# Reviewing mutations in an antibody Fv against elongation factor Tu

The starting design was an antibody Fv that sat over an exposed, highly charged loop of elongation factor Tu from Paenibacillaceae. Structures and outcomes here were all computed, not measured.

Target sequence: MFELEVKDVFKITGRGYVIAGEITESGAILRNGDTLVNKEDREQKIEVNSIEMLNYGSASRKLNHIGFLTDISDEAAKALVGKRLCKK

Starting design: VH: EVQLVESGGGLVQPGGSLRLSCAASGFTFGDYYMSWVRQAPGKGPEWVANISQSGTAKHYVDSVKGRFTISRDNAKNSLYLQMNSLRAEDTAVYYCARLDDDLDVLDYWGQGTLVTVSS VL: DIQMTQSPSSLSASVGDRVTVTCRASEFISHDLNWYQQKPGKAPKVLIYAASNLHSGVPSRFSGSGSGTDFTLTISSLQPEDFATYYCQQMDIPPYTFGQGTKLEIK

Predicted complex (target, then binder):
């Protein structure tokens, strides 16, 4: 299924956080309205409000990266860095 | 061969405490969520608690919050349930179960240990 | 909490019969619905996960179906070793609740 390793988080004033990461499971598609789950805490659910296409330039190391907007607290967002999120 | 062996059950008075243990073998213990599930006589099972692979996330059914503590020691391949302030309604067989978090299923269970709380 | 209601509570059947048991969730859930078999004095044993997937080593006469609120377990040709109590469990919304069971007895 879809899996993402969170690499960074960015606060967007008035909109929430963009969760940015590397897609680690190919063949699955992330869509607006999907729910992701933290693999280290199965009861932590992260809503995909809007897919954000990250522009890292032309570097090949960023071709499998994606971002999405979600509404979570500052503390929750910071705690996601390094975590794996999956679509169940 | 996956094996889970519970111990520590017994007869206890209301308000008492017990500590249950579960010894795991036949799989990489630290790769799995673990659960406690109880079954009162003549009733269906009731999920009690989960613990994540590293032990950092713990979740409980509301009726045991503040009284029960799930823990694990990955170096000893052991799962624990500390039960305090026991009540008659806690009387049950307590099962240790492995949670396959990718499949969302309790795929292996121990044979259980009986806890009787009698006034 | 999501209540899981099984039907029937008990069932008598003969070896070779096709039996169907049902599980209804009190609220809409995903397909994270499991079926377990339990014999007297033993722990439950998983049969079906995610509503319809057969767990490893489970005989193919067992099958599951359903989504949302209504789920079924079917045994296509009952064998002597299938007389047991069957439980459904939802794993979608905590607390992860079980049904009250369906006891399958020999006729």
């Amino acid at each position: 299924m879809f899996e993402l390793e969170v690499k960074d988080v960015f606060k967007i004033t008035g909109r929430g956080y963009v969760i940015a990461g590397e897609i680690t499971e190919s063949g699955a598609i992330l869509r607006n309205g999907d729910t992701l789950v933290n693999k280290e805490d199965r009861e932590q659910k992260i809503e995909v409000n809007s897919i954000e296409m990250l522009n890292y330039g032309s570097a090949s190391r960023k071709l499998n990266h994606i971002g999405f907007l979600t509404d979570i607290s500052d503390e929750a967002a910071k705690a996601l860095v390094g975590k794996r999120l999956c679509k169940k | 061969e996956v094996q889970l062996v519970e111990s520590g059950g017994g007869l206890v008075q209301p308000g008492g405490s017990l500590r249950l243990s579960c010894a795991a073998s036949g799989f990489t213990f630290g790769d799995y969520y673990m659960s406690w599930v109880r079954q009162a006589p003549g009733k269906g099972p009731e999920w009690v608690a989960n613990i994540s692979q590293s032990g950092t996330a713990k979740h409980y059914v509301d009726s045991v919050k503040g009284r029960f503590t799930i823990s694990r020691d990955n170096a000893k391949n052991s799962l624990y349930l500390q039960m305090n302030s026991l009540r008659a309604e806690d009387t049950a067989v307590y099962y240790c179960a492995r949670l396959d978090d990718d499949l969302d299923v309790l795929d292996y269970w121990g044979q259980g240990t009986l806890v009787t709380v009698s006034s | 909490d999501i209540q899981m209601t099984q039907s029937p509570s008990s069932l008598s059947a003969s070896v070779g019969d096709r039996v169907t048991v049902t599980c209804r969730a009190s609220e809409f859930i995903s397909h994270d619905l499991n079926w377990y078999q339990q014999k007297p004095g033993k722990a439950p044993k998983v049969l079906i996960y995610a509503a319809s997937n057969l767990h490893s080593g489970v005989p193919s006469r067992f099958s599951g179906s359903g989504s949302g609120t209504d789920f079924t377990l079917t045994i296509s040709s009952l064998q002597p070793e299938d007389f047991a109590t069957y439980y459904c469990q939802q794993m979608d919304i905590p607390p992860y609740t079980f049904g009250q069971g369906t006891k399958l007895e020999i006729k």

Binder residues carry the prefix H: (heavy) or L: (light), numbered sequentially along each chain; target residues have no prefix.

The Fv gripped the stretch from K39 to E43. H:Y33 hydrogen-bonded to the loop's backbone, H:S52 and H:A57 lay against E40 and D41, and H:H59, L:P94 and L:Y96 met E43. Around R42 were H:L99, L:M91, L:Y96 and the aspartates H:D101 and H:D104, which formed salt bridges with both R42 and K88.

Each round mutated the best design so far, called the template.

## Round 1: H:H59→Y and H:D101→F

H:H59→Y with H:D101→F improved predicted binding and became the template. H:F101 gave up the aspartate's salt bridges but kept its backbone hydrogen bond to K88, and laid its ring against V37, K39, R42 and K88. Lysine and arginine have long hydrocarbon stems, so even this charged patch could plausibly suit an aromatic ring. H:Y59 kept the hydrogen bond to D41, lost the one to E43 and rested against both residues. Elsewhere, H:Q53 bonded to the K39 backbone and H:L99 left R42. Neither mutation could be credited alone.

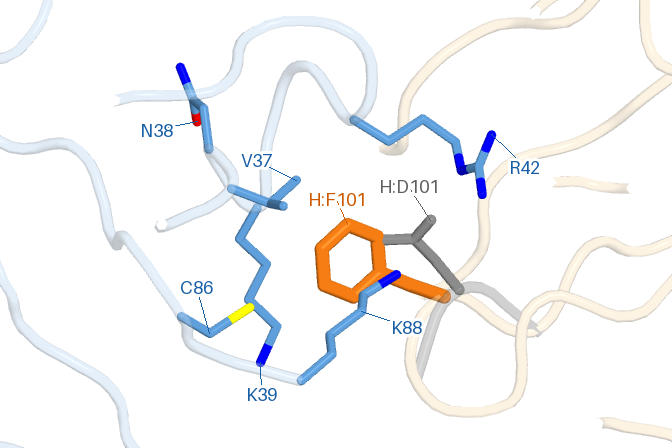
H:D101→F beside V37, N38, K39, R42, C86 and K88, with the old side chain gray, the new one orange and target residues blue. Dashes in these pictures mark polar contacts in a single prediction; the text goes by what most predictions agree on, which may be fewer bonds.

## Round 2: H:S52→N and L:Y96→D

H:S52→N with L:Y96→D probably left the binder holding the target more tightly, by prediction, and both were carried forward. Serine had only grazed E40, whereas the longer asparagine hydrogen-bonded to its backbone. L:D96 traded the tyrosine's hydrogen bonds to R42 and E43 for a salt bridge with R42, perhaps replacing the charge partner removed in round 1. H:L99 returned to R42, while H:Y33 gained contact with E40 and H:F101 with N38.

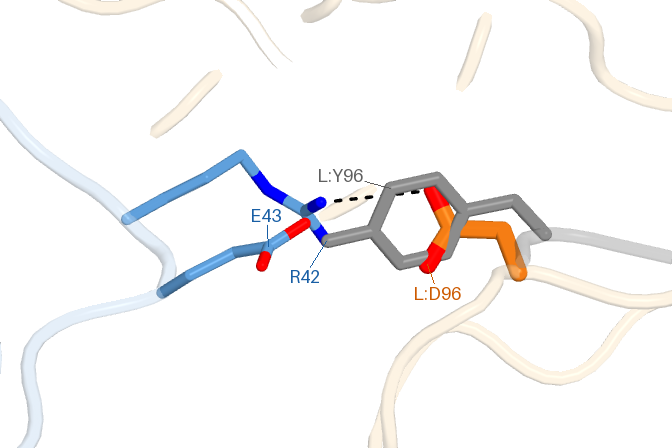
L:Y96→D with target R42 and E43.

## Round 3: H:N52→P and L:D92→E

Summed up briefly, the prediction for H:N52→P with L:D92→E was far worse. The variant could not be placed reliably on the target. In the template, H:N52 bonded to the E40 backbone, and L:D92 held K45 through a salt bridge and a backbone hydrogen bond. Proline cannot donate a hydrogen bond and restricts loop shape, making it the likelier cause, although the longer glutamate was not cleared.

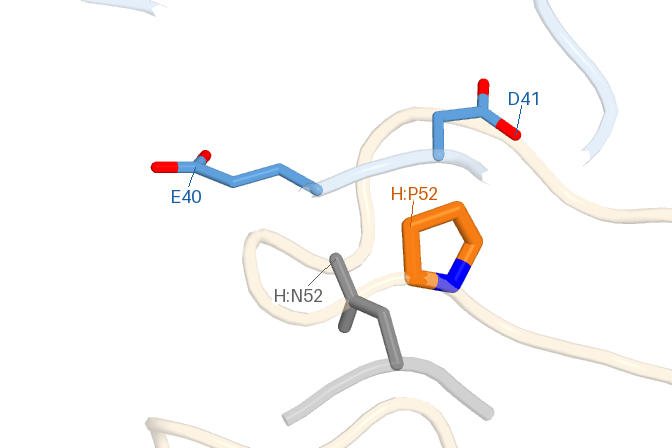
H:N52→P with target E40 and D41.

## Round 4: L:M91→Q and L:P94→R

Relative to the template, L:M91→Q with L:P94→R made a poorer predicted binder. L:R94 kept the proline's contact with E43 and added a salt bridge. L:Q91 still hydrogen-bonded to R42, but no longer through its backbone, and L:D92 lost its salt bridge with K45. The new charge pair may have been outweighed by a disturbed CDR-L3, whose shape the proline could have supported.

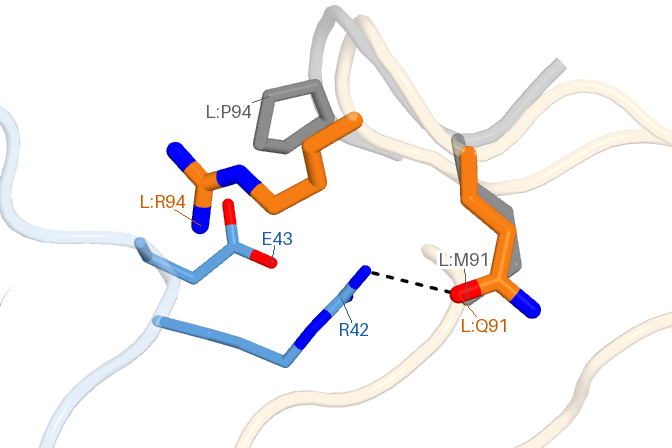
L:P94→R and L:M91→Q with target R42 and E43.

## Round 5: H:Y33→V and H:D102→E

Introduced into this binder, H:Y33→V with H:D102→E was a large setback for predicted binding, and no trustworthy arrangement emerged. H:Y33 had hydrogen-bonded along the backbone from K39 to R42, while H:D102 had only rested against M1. Valine has neither the tyrosine's reach nor its hydroxyl, so it was the stronger suspect.

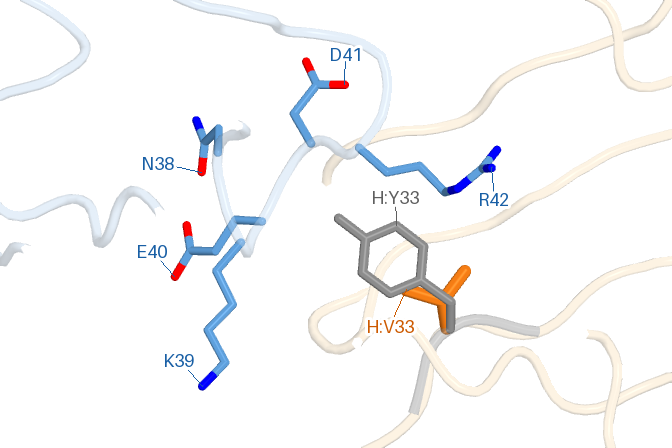
H:Y33→V laid onto the template's pose, with N38, K39, E40, D41 and R42.

## Round 6: H:Y59→F and H:F101→P

H:Y59→F with H:F101→P raised a flag for a possible large loss of predicted affinity. Again the binder's position was too uncertain to read contacts from. Phenylalanine lacked the hydroxyl that could bond to D41. Proline removed a ring that by then spanned V37, N38, K39, R42, C86 and K88, and it may also have bent CDR-H3. Either could have been costly.

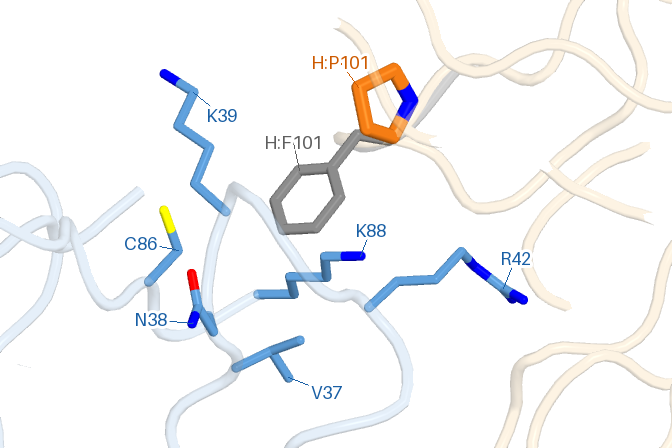
H:F101→P laid onto the template's pose, with V37, N38, K39, R42, C86 and K88.

## Round 7: H:A57→K and H:K58→T

H:A57→K with H:K58→T strengthened predicted binding and became the new template. Like the alanine, H:K57 lay against D41, but it also formed a salt bridge there. Position 58 had no lasting target contact before or after. H:Y59 gained a hydrogen bond to the R42 backbone, and H:Y33 stopped leaning on E40. Moving a positive charge to where it met an acid was the simplest explanation, though an indirect effect of the threonine remained possible.

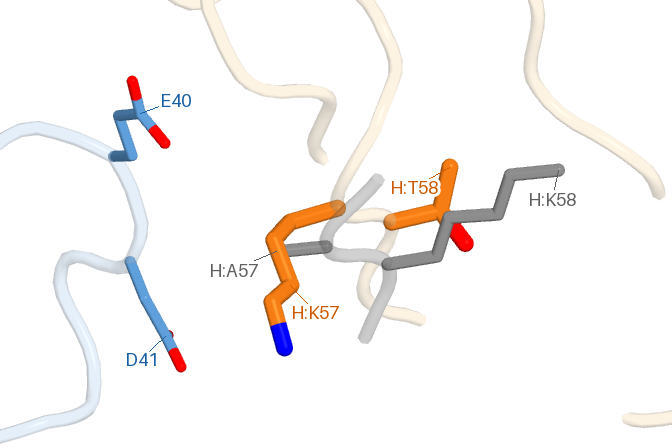
H:A57→K and H:K58→T with target E40 and D41.

## Round 8: H:Y33→F and L:D92→I

H:Y33→F with L:D92→I probably left the binder attached far less tightly, according to the prediction. H:F33 touched E40 and R42 but made none of the tyrosine's hydrogen bonds to the loop backbone. L:I92 lost the aspartate's polar hold on K45 and merely brushed it. Together with round 5, this suggested that position 33 needed the hydroxyl as well as the ring.

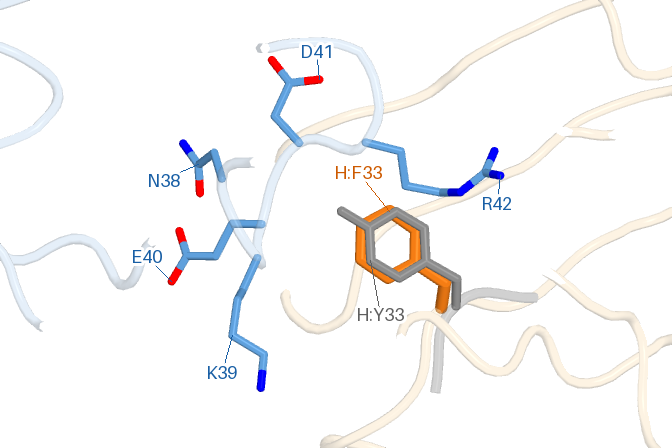
H:Y33→F with target N38, K39, E40, D41 and R42.

## Round 9: H:N50→T and H:S54→K

In a word, the predicted effect of H:N50→T with H:S54→K was neutral, and the template stayed. H:K54 reached E40 and formed a salt bridge where serine had made no consistent contact. H:T50 lost the asparagine's faint touch on R42, and H:Y33 again leaned on E40. An exposed salt bridge competes with water, which may explain the lack of gain.

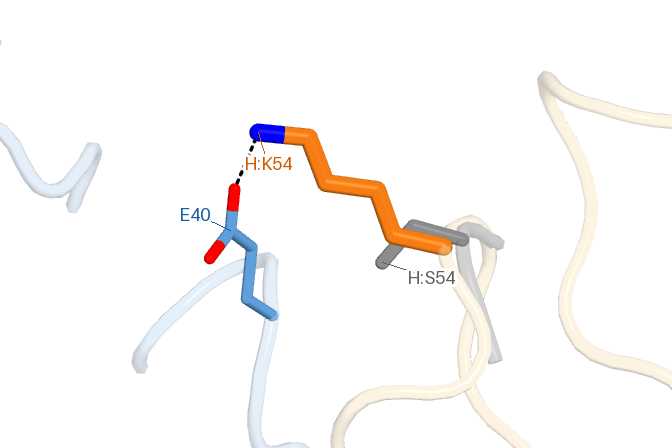
H:S54→K with target E40.

## Round 10: H:N50→T and L:N53→S

Compared with the template, H:N50→T with L:N53→S gave a roughly equivalent predicted binder and was not kept. This time threonine skimmed R42 just as asparagine had, and H:Y59 gained contact with R42. Neither light-chain residue engaged the target. Small polar swaps at these positions seemed to matter little.

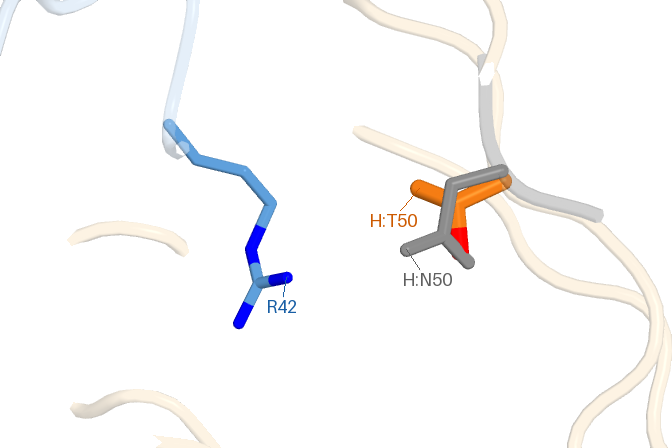
H:N50→T with target R42.

## Round 11: H:S54→K and L:N53→S

In this binder, H:S54→K with L:N53→S was a neutral change for predicted binding, so the template stood. The new salt bridge to E40 reappeared, L:S53 stayed clear of the target, and H:Y59 no longer rested on D41. With these mutations neutral in every pairing, a benefit from H:K54 hidden by its partner looked unlikely.

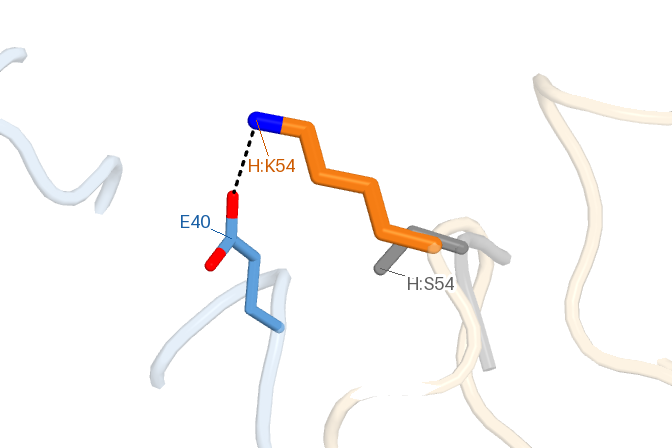
H:S54→K with target E40.

## Round 12: H:L99→G and H:D102→F

The flag on H:L99→G with H:D102→F was a possible steep drop in computed affinity. The binder adopted a different pose. Glycine lost the leucine's contact with R42, and position 102 moved from M1 to lie against I12, R15, E52 and L69. A looser CDR-H3 carrying an extra hydrophobic ring may have favored another surface, but the new contacts brought no net benefit.

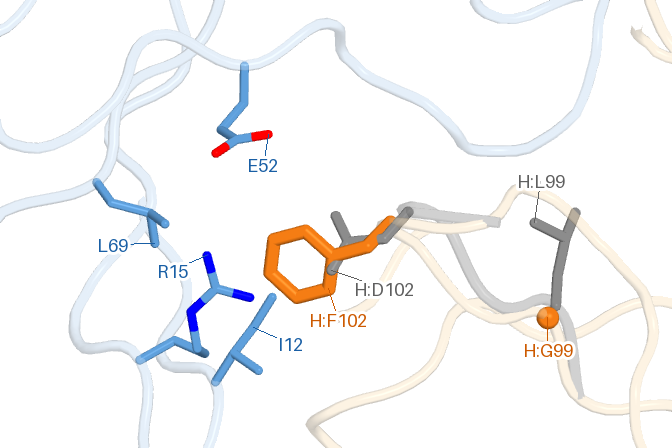
H:D102→F and H:L99→G with I12, R15, E52 and L69, the earlier binder laid onto the new pose.

## Round 13: H:F101→D and L:D96→Y

H:F101→D with L:D96→Y sharply weakened predicted binding. Both restored starting residues, and their original polar contacts returned: H:D101 paired with R42 and K88, and L:Y96 hydrogen-bonded to R42 and E43. H:D102 also gained a salt bridge with K39. Lost were the ring's broad coverage, the L:D96 salt bridge and H:Y59's close fit against D41. This supported having the ring at H:101 and the acid at L:96, without separating their contributions.

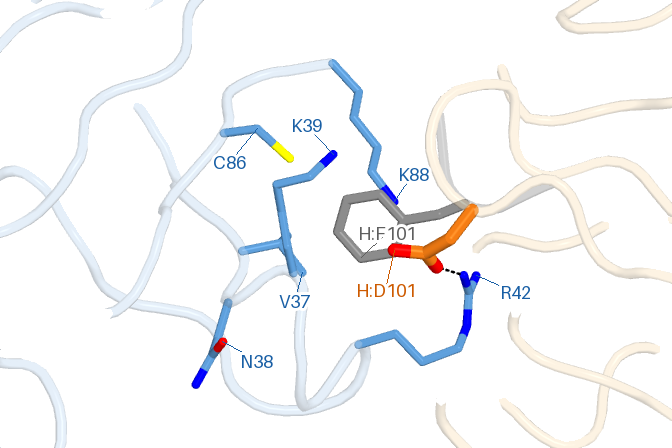
H:F101→D with target V37, N38, K39, R42, C86 and K88.

## Round 14: H:F101→D and L:M91→E

With H:F101→D and L:M91→E, the modelled binder probably held the target less tightly. H:D101 retained only the backbone hydrogen bond to K88. L:E91 exchanged the methionine's backbone bond to R42 for a salt bridge, and H:D102 paired with K39. However, L:D92 lost its salt bridge with K45, and H:Y59 eased away from D41. Extra acid near R42 apparently could not make up for these losses.

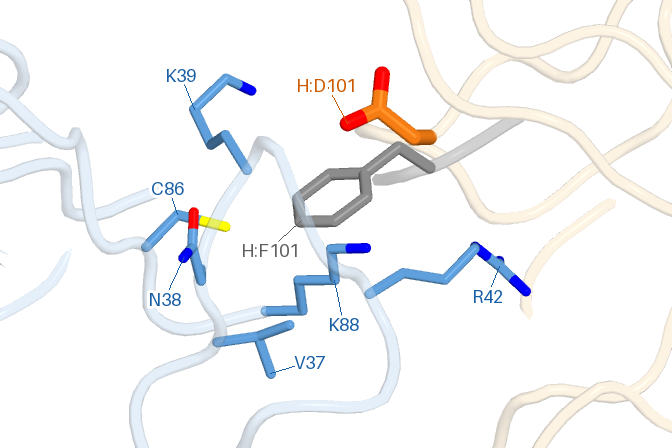
H:F101→D with target V37, N38, K39, R42, C86 and K88.

## Round 15: H:D102→S and L:D92→G

One word covered the prediction for H:D102→S with L:D92→G: neutral. The template was retained. Where H:D102 had rested on M1, serine only skimmed M1 and K88, and glycine gave up the bonds to K45. Both aspartates therefore looked dispensable. That pointed further toward H:N52 and H:Y33 in rounds 3, 5 and 8, although the larger replacements at L:92 and H:102 could have had costs of their own.

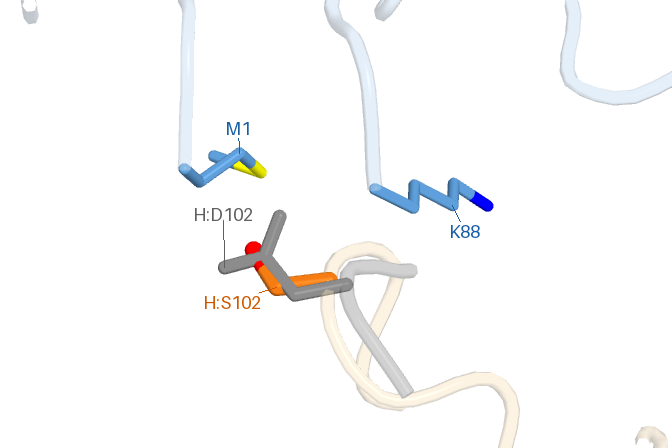
H:D102→S with target M1 and K88.

## Round 16: H:F101→W and L:M91→N

Against the template, H:F101→W with L:M91→N made a poorer binder in the prediction. Tryptophan covered the same residues as phenylalanine and kept the backbone bond to K88. L:N91 lost the backbone hydrogen bond to R42 and hardly reached that residue. The visible loss was thus at L:91, though a poorer fit of the larger ring could not be excluded.

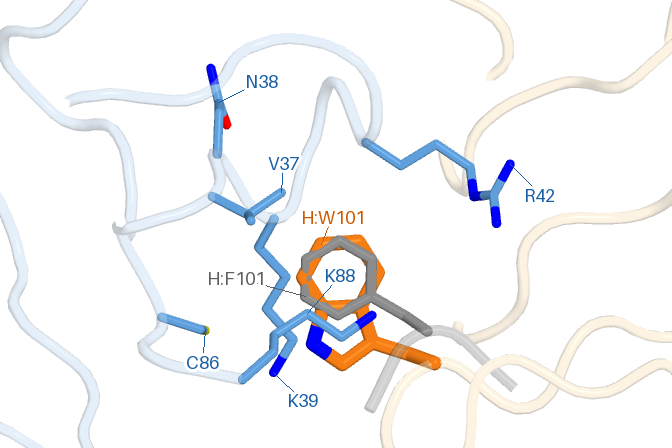
H:F101→W with target V37, N38, K39, R42, C86 and K88.

## Round 17: H:D104→M and L:M91→F

Bringing in H:D104→M with L:M91→F was a major setback for expected binding. H:M104 still touched K88 but could not form the aspartate's salt bridges with R42 and K88. L:F91 lay against R42 without the backbone hydrogen bond. Neighbors shifted too: H:L99 left R42, H:F101 left V37, and H:D102 paired with K39 while coming close to the like-charged E3. Surrounding an arginine with nonpolar groups while removing its polar partners probably left its charge poorly satisfied.

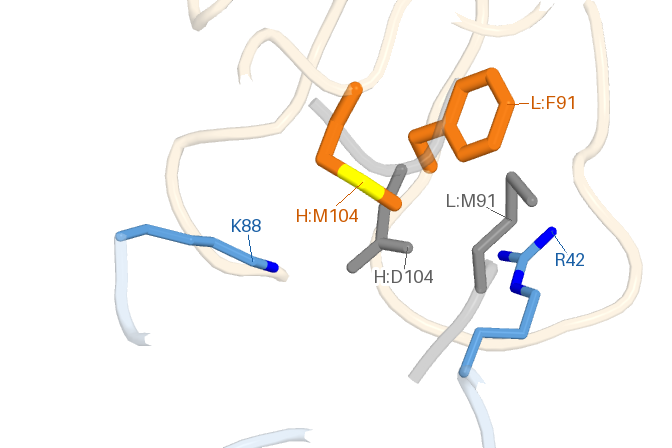
H:D104→M and L:M91→F with target R42 and K88.

## Round 18: H:N50→R and H:Y59→F

H:N50→R with H:Y59→F was flagged for a possible large fall in modelled affinity. Unlike the small asparagine, H:R50 formed a salt bridge with E43, but it also pressed its positive charge against R42, which lost both L:D96 and H:L99 as partners. H:F59 kept contact with E43 but lost the hydrogen bonds to D41 and the R42 backbone. Repulsion and the missing hydroxyl were both plausible causes.

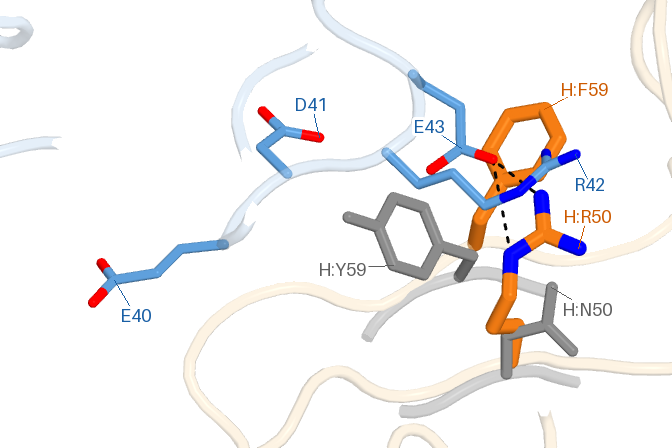
H:Y59→F and H:N50→R with target E40, D41, R42 and E43.

## The resulting design

The best design overall was the template from round 7, carrying H:S52→N, H:A57→K, H:K58→T, H:H59→Y, H:D101→F and L:Y96→D. Its predicted binding was far better than that of the start, although the modelled interface was only moderately certain.

Final design: VH: EVQLVESGGGLVQPGGSLRLSCAASGFTFGDYYMSWVRQAPGKGPEWVANINQSGTKTYYVDSVKGRFTISRDNAKNSLYLQMNSLRAEDTAVYYCARLDFDLDVLDYWGQGTLVTVSS VL: DIQMTQSPSSLSASVGDRVTVTCRASEFISHDLNWYQQKPGKAPKVLIYAASNLHSGVPSRFSGSGSGTDFTLTISSLQPEDFATYYCQQMDIPPDTFGQGTKLEIK

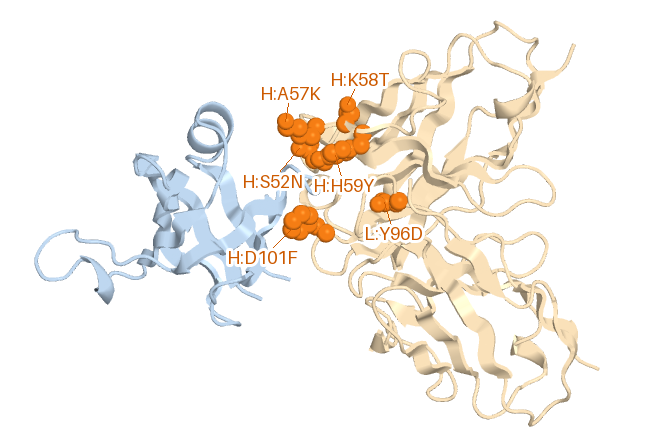
The whole final complex, with the target pale blue, the binder pale orange and side chains that differ from the start as orange spheres.

## What this target wants from a binder

The predictions favored a close hold on the K39 to E43 loop, centered on R42. That arginine was best served by aspartates at H:104 and L:96, nonpolar support from H:L99, and a backbone hydrogen bond from L:M91. Every replacement of L:M91 lost that bond and fared worse, though always alongside another mutation.

Along the loop, the predictions favored side chains that hydrogen-bonded to the target's backbone: tyrosines at H:33 and H:59, asparagine at H:52 and glutamine at H:53. D41 suited a lysine at H:57. The patch around V37, C86 and K88 suited phenylalanine at H:101, with no sign that a larger ring helped. Small replacements were tolerated at H:50, H:102, L:53 and L:92.

The predictions argued against removing either tyrosine hydroxyl, putting proline at H:52 or H:101, pairing glycine at H:99 with an aromatic at H:102, and crowding R42 with positive charge or stripping its acidic partners. Extra salt bridges to E40 or E43 brought no predicted gain. Because all mutations came in pairs, these preferences for single positions remained inferences.